Substitutions in a minibinder designed against a DUF386 domain-containing protein

The starting design was a 66-residue minibinder modelled with its first helix lying across the target, a DUF386 domain-containing protein from Negativicutes. Every structure and binding effect described here was predicted by computation, and none was measured.

Target sequence: MIYGNIHQQETYEFLPAAIRRCLTFARTPEFAALATGSHPIEGKECFVNIASYTTKPEAECSWEAHKDYLDIHILSEGSEYIDIAFLENMKLGAYHKDSDYQEVTGKSQARVLLQPGDFLICFPEDGHKPGIAAETPAPLKKGIFKVRI

Starting design: NHHHHHGGKLTQDEKEAFIVIIMIAANAYKAAAEALKNGEGSEEELEKALKKLEAPIEDYLEALAQ

This is the structural model for those sequences.
């Protein structure tokens, strides 16, 4: 997993081009203006899901992981905590192939705060629990970029 | 797209951002055209999607000319 900010361009020049173009697009007002839903970028190789929801107490949030894609979570509005853990330290549930969704349970190892412009990259080995209220339940808007591995 | 660029020649990253914007708008236009063909959309929605595609192309061409 990689936790950072989209405005630190030089820091992240080492990332693969497919990831860097997502971060560069995220600096544009067009990213912040995208409607809720799925937006193809390059067929099935790269797309962004725009989500808008209200954050919840940690106990109401769910762990997840993905096999076929890495995730890039980037906030455009609001804030959330994302709990993280290495998948090898967790228990795997059902895998939903059509949505590339791995059900996961286990103990959190760390927590990151995402504010507008902050990002979290989750690889297939990275269990994550997004949507956690930082203080009280509040609305957010974010992009979840999917880059095929 | 009026404020992600502050003058001078475009960097490679800035060119790639324009391309992603154009690709998303082009895919949205294709989806609107398919929806109209299948009786699920409207001419108005297709025209709106076309304008949303044309605008970033014009912005990119203008930025390249600087």

Binder Ala17 rested on target Thr24, while binder Val20, Ile21 and Ile24 gathered around target Phe25. Binder Met23 and Asn27 met the target strand running from His39 to Glu42, with Asn27 hydrogen-bonded to the backbone of target Pro40. Each round altered the parent sequence, meaning the best design up to that point, and was compared with it. Substitutions always refer to the binder.

Round 1 combined Asp13Leu and Val20Glu in the first helix. Asp13 had grazed target Gln9 and Thr24, and Val20 had lain against target Phe25 and Ile41. The predicted effect was lower affinity, and the parent sequence was kept. The variant could not be placed reliably. Burying a carboxylate against nonpolar side chains was a plausible cause, although Asp13Leu may have contributed.

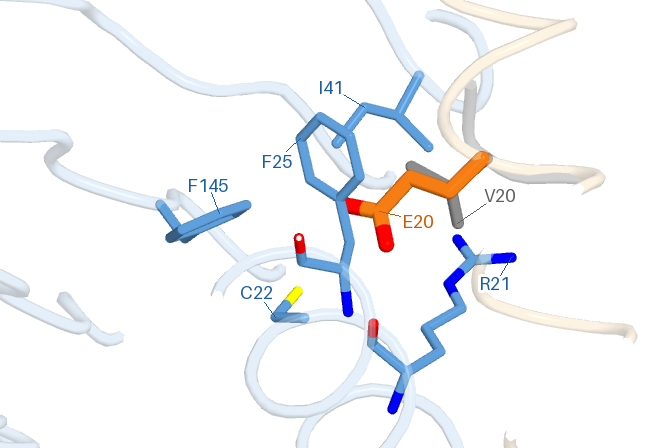
Val20Glu overlaid on the earlier design's pose near target Phe25 and Ile41, with the old side chain gray, the new one orange and target residues blue. The close-ups each come from a single predicted structure, whose polar contacts are dashed; the text counts only contacts that most of the models share.

Round 2 introduced His4Phe in the N-terminal loop and Met23Leu in the first helix. His4 had lacked a consistent partner, and Met23 had touched target Glu42. Following these substitutions, the complex showed improved predicted binding, and both were carried forward. Phe4 settled against target Thr24 and Thr28, binder His3 gained a hydrogen bond to target Glu30, and Leu23 skimmed target Pro40, Ile41 and Glu42. The phenyl ring may have anchored the loop on the threonine methyl groups, but this round did not separate the two changes.

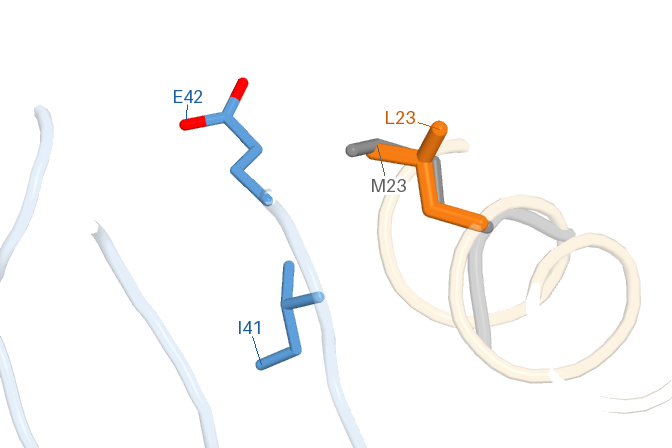
Met23Leu beside target Ile41 and Glu42.

Round 3 tested Ile24Leu, at a helix position in contact with target Phe25, Leu34, His39 and Ile41. When binding to the target was assessed, the variant was predicted to bind more strongly than the parent sequence, which it replaced. Leu24 kept the same partners, so the contacts alone did not explain the gain. Leucine branches farther from the backbone and favors helices more than isoleucine does, and either property could have improved the fit.

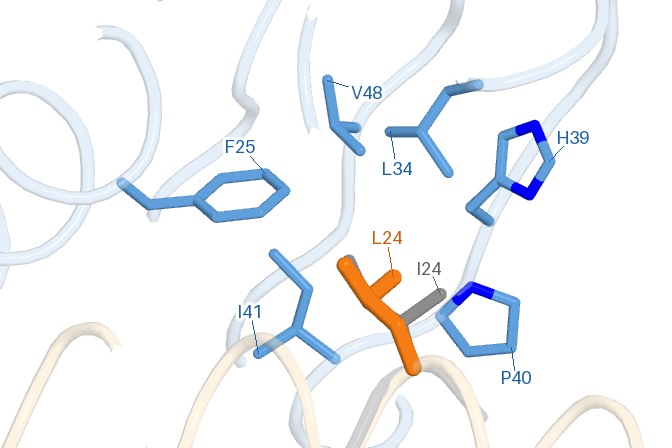
Ile24Leu among target Phe25, Leu34, His39 and Ile41.

Round 4 paired Phe4His with Asp13Glu. Phe4 had covered target Thr24 and Thr28, and Asp13 by now formed a salt bridge with target Arg20. These substitutions were predicted to weaken binding greatly and were discarded. No dependable arrangement of the complex emerged. A more polar ring in the loop, a longer acid facing the arginine, or both could have been responsible.

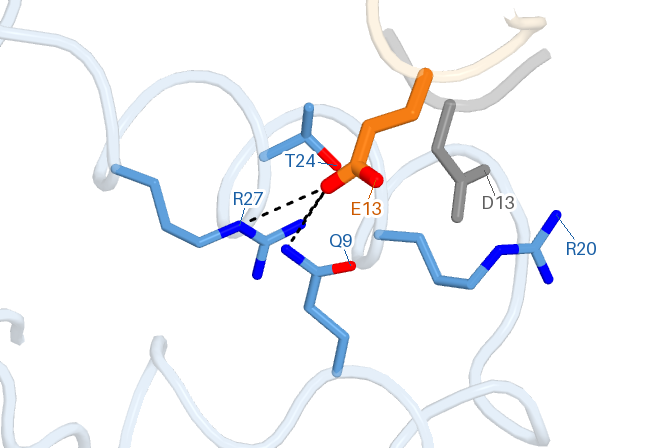
Asp13Glu near target Arg20, Thr24 and Arg27.

Round 5 made Ile21Leu and Leu23Tyr. Ile21 had contacted target Phe25, Thr28 and Glu30, and Leu23 had leaned on target Ile41. Together they caused a large drop in predicted affinity, and neither was retained. The binder's position became uncertain. Tyrosine may have been too bulky beside the strand, or altered branching at position 21 may have disturbed the fit against target Phe25.

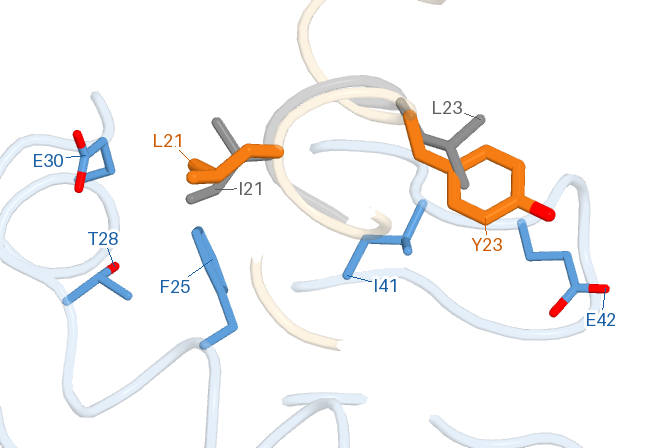
Ile21Leu and Leu23Tyr with target Phe25, Thr28, Glu30, Ile41 and Glu42.

Round 6 brought in Asp13Asn and Glu14Gly. Asp13 had been paired with target Arg20, whereas Glu14 had only brushed target Thr24. After these changes the complex showed severely impaired predicted binding, so the parent sequence stood. The model offered no trustworthy placement. Asparagine cannot form a salt bridge and glycine tends to destabilize helices, so either change could have accounted for the loss.

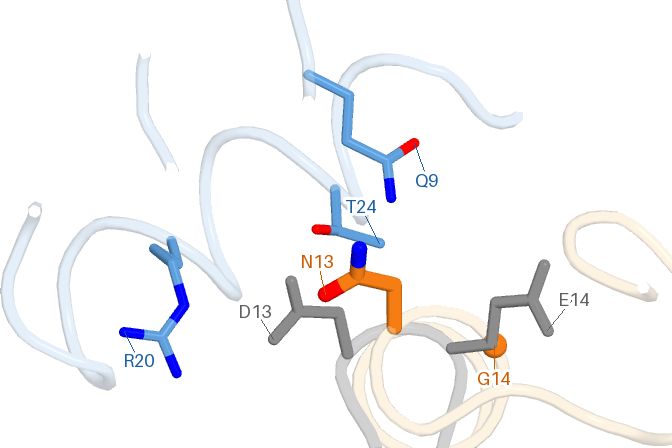
Asp13Asn and Glu14Gly near target Gln9, Arg20 and Thr24.

Round 7 combined Phe4Leu and Glu16Ala. Phe4 had spanned target Thr24 and Thr28, and Glu16, in the first helix, had lightly touched target Arg21. This variant was predicted to bind less strongly than the parent sequence and was set aside. Leu4 reached only target Thr28, which binder Ile21 no longer contacted, and Ala16 still grazed target Arg21. Binder Asn1 gained a hydrogen bond to target Glu30, and binder His3 met target Pro29. Those gains apparently did not offset the smaller loop side chain or the removal of the acid.

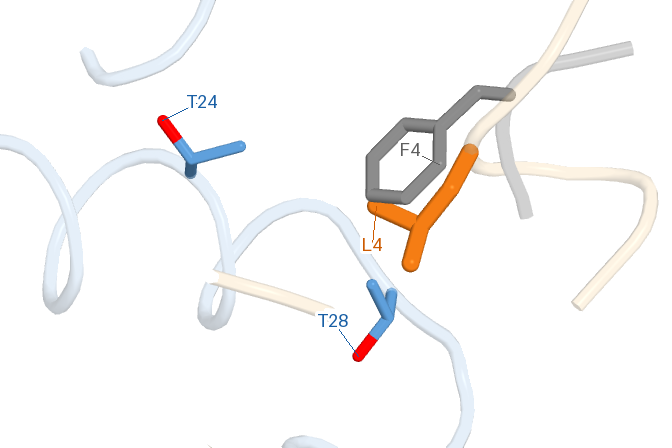
Phe4Leu beside target Thr24 and Thr28.

Round 8 introduced Glu16Leu and Leu24Arg. Glu16 had made marginal contact with target Arg21, and Leu24 had nestled among target Phe25, Leu34, His39 and Ile41. The pair was predicted to weaken binding sharply and was dropped. No credible bound position was found. Forcing a long, charged side chain into a largely nonpolar pocket was the likelier cause, though it was not tested alone.

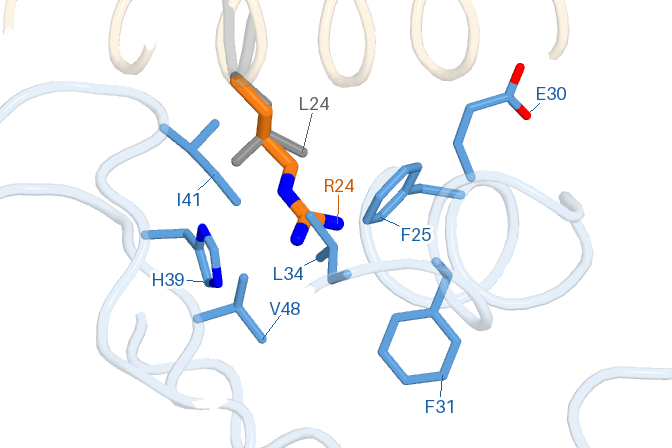
Leu24Arg overlaid on the earlier design's pose among target Phe25, Leu34, His39 and Ile41.

Round 9 made Asn1Val and Asp13Glu. Asn1, at the tip of the loop, had no regular partner, and Asp13 had bridged to target Arg20. The computed result was reduced affinity, leaving the parent sequence in place. Val1 skimmed target Glu30, Glu13 touched target Thr24 and paired with target Arg27, and binder Glu16 took over target Arg20 while also touching Thr24. Meanwhile, binder Phe4 left both target threonines, and binder His3 lost its hydrogen bond. The new salt bridges seemed not to compensate for the detached loop.

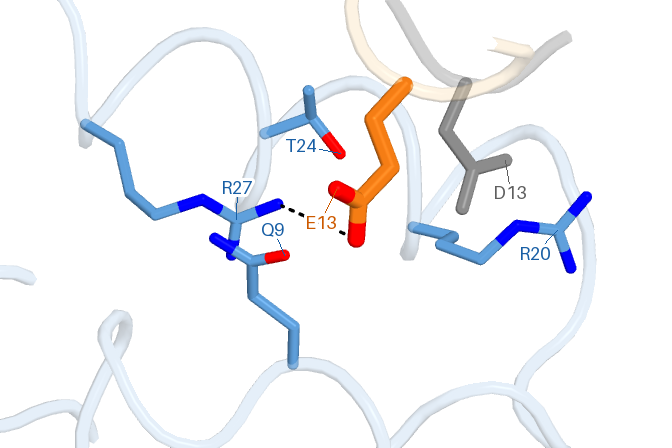
Asp13Glu with target Gln9, Arg20, Thr24 and Arg27.

Round 10 changed the second helix with Glu47Lys and Pro56Ser. Neither original residue had engaged the target consistently. Following these substitutions, the complex showed greatly improved predicted binding, and the variant became the parent sequence. The new residues made no lasting target contact either. Binder His3 came to rest on target Thr28, and binder Asp59 approached the like-charged target Glu30. These contacts hardly explained so large a gain. Removing a proline may have steadied the helix, or the charge reversal may have helped.

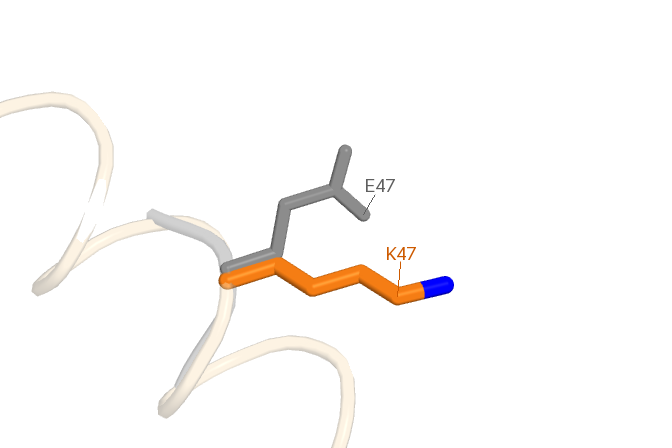
Glu47Lys, with no target residue close enough to be drawn.

Round 11 paired Ala17Lys with Leu24Met. Ala17 had sat against target Thr24 and Phe25, and Leu24 had occupied the pocket between target Phe25, Leu34, His39 and Ile41. The variant was expected to bind far less strongly than the parent sequence and was not kept. Its docking was unresolved. Lysine probably lacked room where a methyl group had fitted, although the flexible methionine may also have filled the pocket less well.

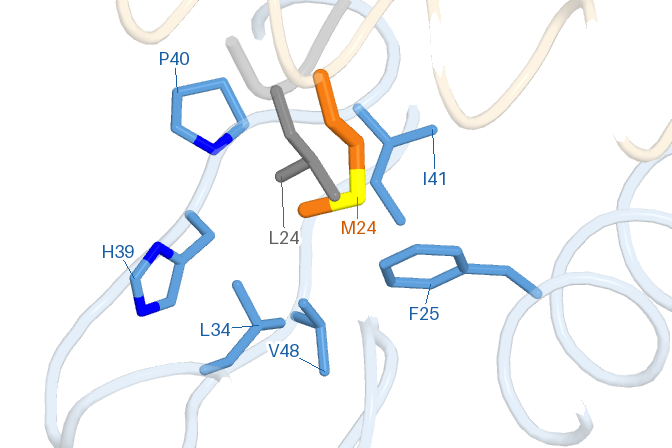
Leu24Met among target Phe25, Leu34, His39 and Ile41.

Round 12 tested Phe4Thr alone, replacing the ring that lay over target Thr24 and Thr28. The substitution was predicted to weaken binding substantially and was rejected. Thr4 found no stable partner, and binder His3 lost both its contact with target Thr28 and its hydrogen bond to target Glu30. This isolated change suggested that Phe4 held its neighbor in place as well as contributing its own surface.

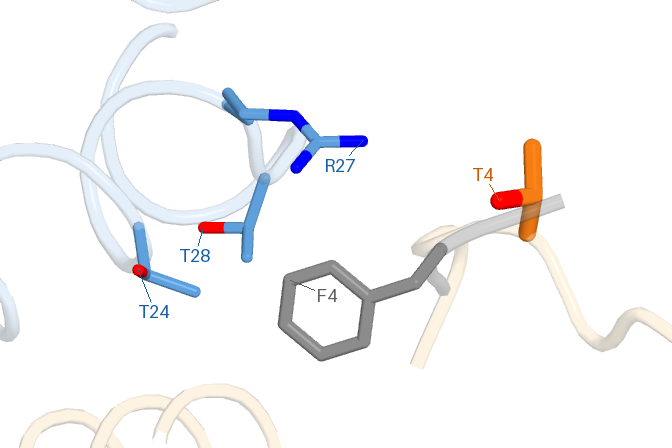
Phe4Thr near target Thr24, Arg27 and Thr28.

Round 13 made Asn27His in the first helix. Asn27 had touched target Pro40 and hydrogen-bonded to the backbone of target Pro40 and Ile41. The predicted effect was much lower affinity, and asparagine was retained. His27 still touched the proline but made no backbone hydrogen bonds, and binder Leu23 and Leu24 lost contact with target Ile41. The compact amide apparently matched the strand's backbone in a way that the larger ring could not.

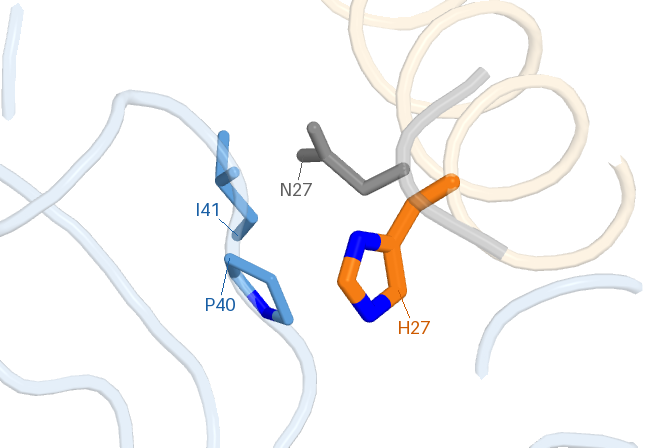
Asn27His beside target Pro40 and Ile41.

Round 14 combined Phe4Leu and Glu14Arg. Phe4 had rested on target Thr24 and Thr28, and Glu14 had brushed target Thr24 and Arg27. With both changes, the complex showed markedly impaired predicted binding, and the parent sequence stayed. Leu4 again reached only target Thr28, and Arg14 grazed target Thr24. Binder His3 lost its hydrogen bond, binder Asp13 fitted less closely against target Arg20, and binder Ala17 left target Phe25. Repulsion from the target's arginines may have compounded the loss of the ring.

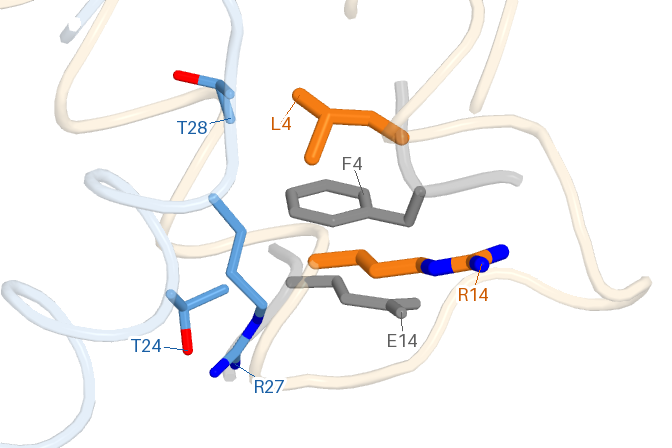
Phe4Leu and Glu14Arg with target Thr24, Arg27 and Thr28.

Round 15 introduced His3Lys and Asp13Trp. His3 had touched target Thr28 and hydrogen-bonded to target Glu30, while Asp13 had contacted target Thr24 and formed a salt bridge with target Arg20. The variant was predicted to bind much more weakly than the parent sequence and was abandoned. It could not be positioned with any certainty. Tryptophan removed the acid and added bulk, and lysine may have been a poor stand-in for the histidine ring.

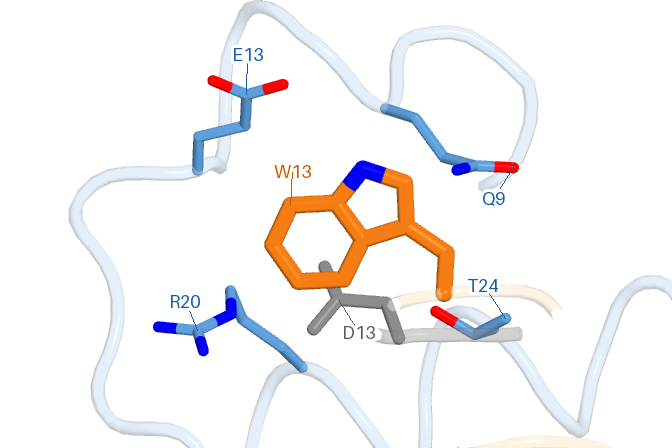
Asp13Trp near target Gln9, Glu13, Arg20 and Thr24.

Round 16 paired Phe4Tyr with Leu23Val. Phe4 had lain on target Thr24 and Thr28, and Leu23 on target Ile41. These substitutions were predicted to weaken binding considerably and were not adopted. Tyr4 made no persistent contact, and binder His3 parted from target Thr28 and Glu30. Val23 kept target Ile41, but binder Leu24 lost it, while binder Glu16 gained contact with target Arg21. The added hydroxyl may have unseated the loop, though the valine could also have caused the decline.

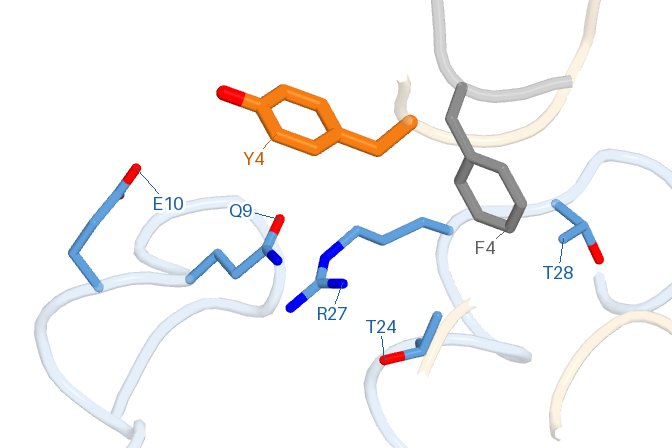
Phe4Tyr near target Thr24, Arg27 and Thr28.

Round 17 tested Leu23Val alone, at the position resting on target Ile41. It lowered predicted affinity steeply, and the parent sequence was kept. Val23 still touched target Ile41, but binder Leu24 no longer did, and binder Asn27 lost its contact with target Pro40 and its hydrogen bond to the backbone of target Ile41. The shorter, beta-branched side chain probably shifted the helix against the strand. Valine was thus sufficient for a large loss, leaving the role of tyrosine in round 16 unsettled.

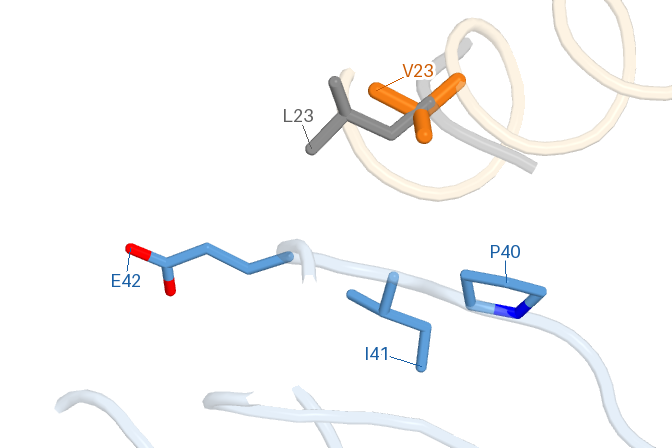
Leu23Val beside target Pro40, Ile41 and Glu42.

The best design overall came from round 10 and carried His4Phe, Met23Leu, Ile24Leu, Glu47Lys and Pro56Ser. Its interface was modelled with confidence, and its predicted binding was far better than that of the starting design.

Final design: NHHFHHGGKLTQDEKEAFIVIILLAANAYKAAAEALKNGEGSEEELKKALKKLEASIEDYLEALAQ

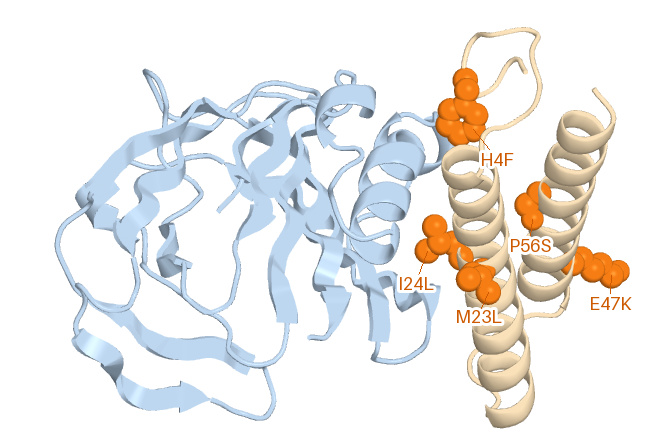
The whole final complex, with the target pale blue, the binder pale orange and side chains that differ from the start shown as orange spheres.

For this target, the predictions favored a helix presenting a closely fitted nonpolar face to target Phe25, Leu34 and Ile41, made of binder Ala17, Val20, Ile21, Leu23 and Leu24. Single substitutions supported leucine over isoleucine at binder position 24, leucine over valine at 23, and asparagine over histidine at 27, where the amide bonded to the target backbone. In the loop they supported phenylalanine over threonine at 4, covering target Thr24 and Thr28 and apparently steadying binder His3 against target Glu30.

Paired substitutions gave less certain guidance. They favored keeping binder Asp13 opposite target Arg20, and Lys47 with Ser56 in the second helix. They argued against charged side chains at binder positions 17, 20 and 24, tyrosine at 23, and glycine or arginine at 14. Overall, the predictions favored preserving the nonpolar fit, the backbone hydrogen bonds and the loop anchor together, since even conservative changes could loosen neighboring contacts.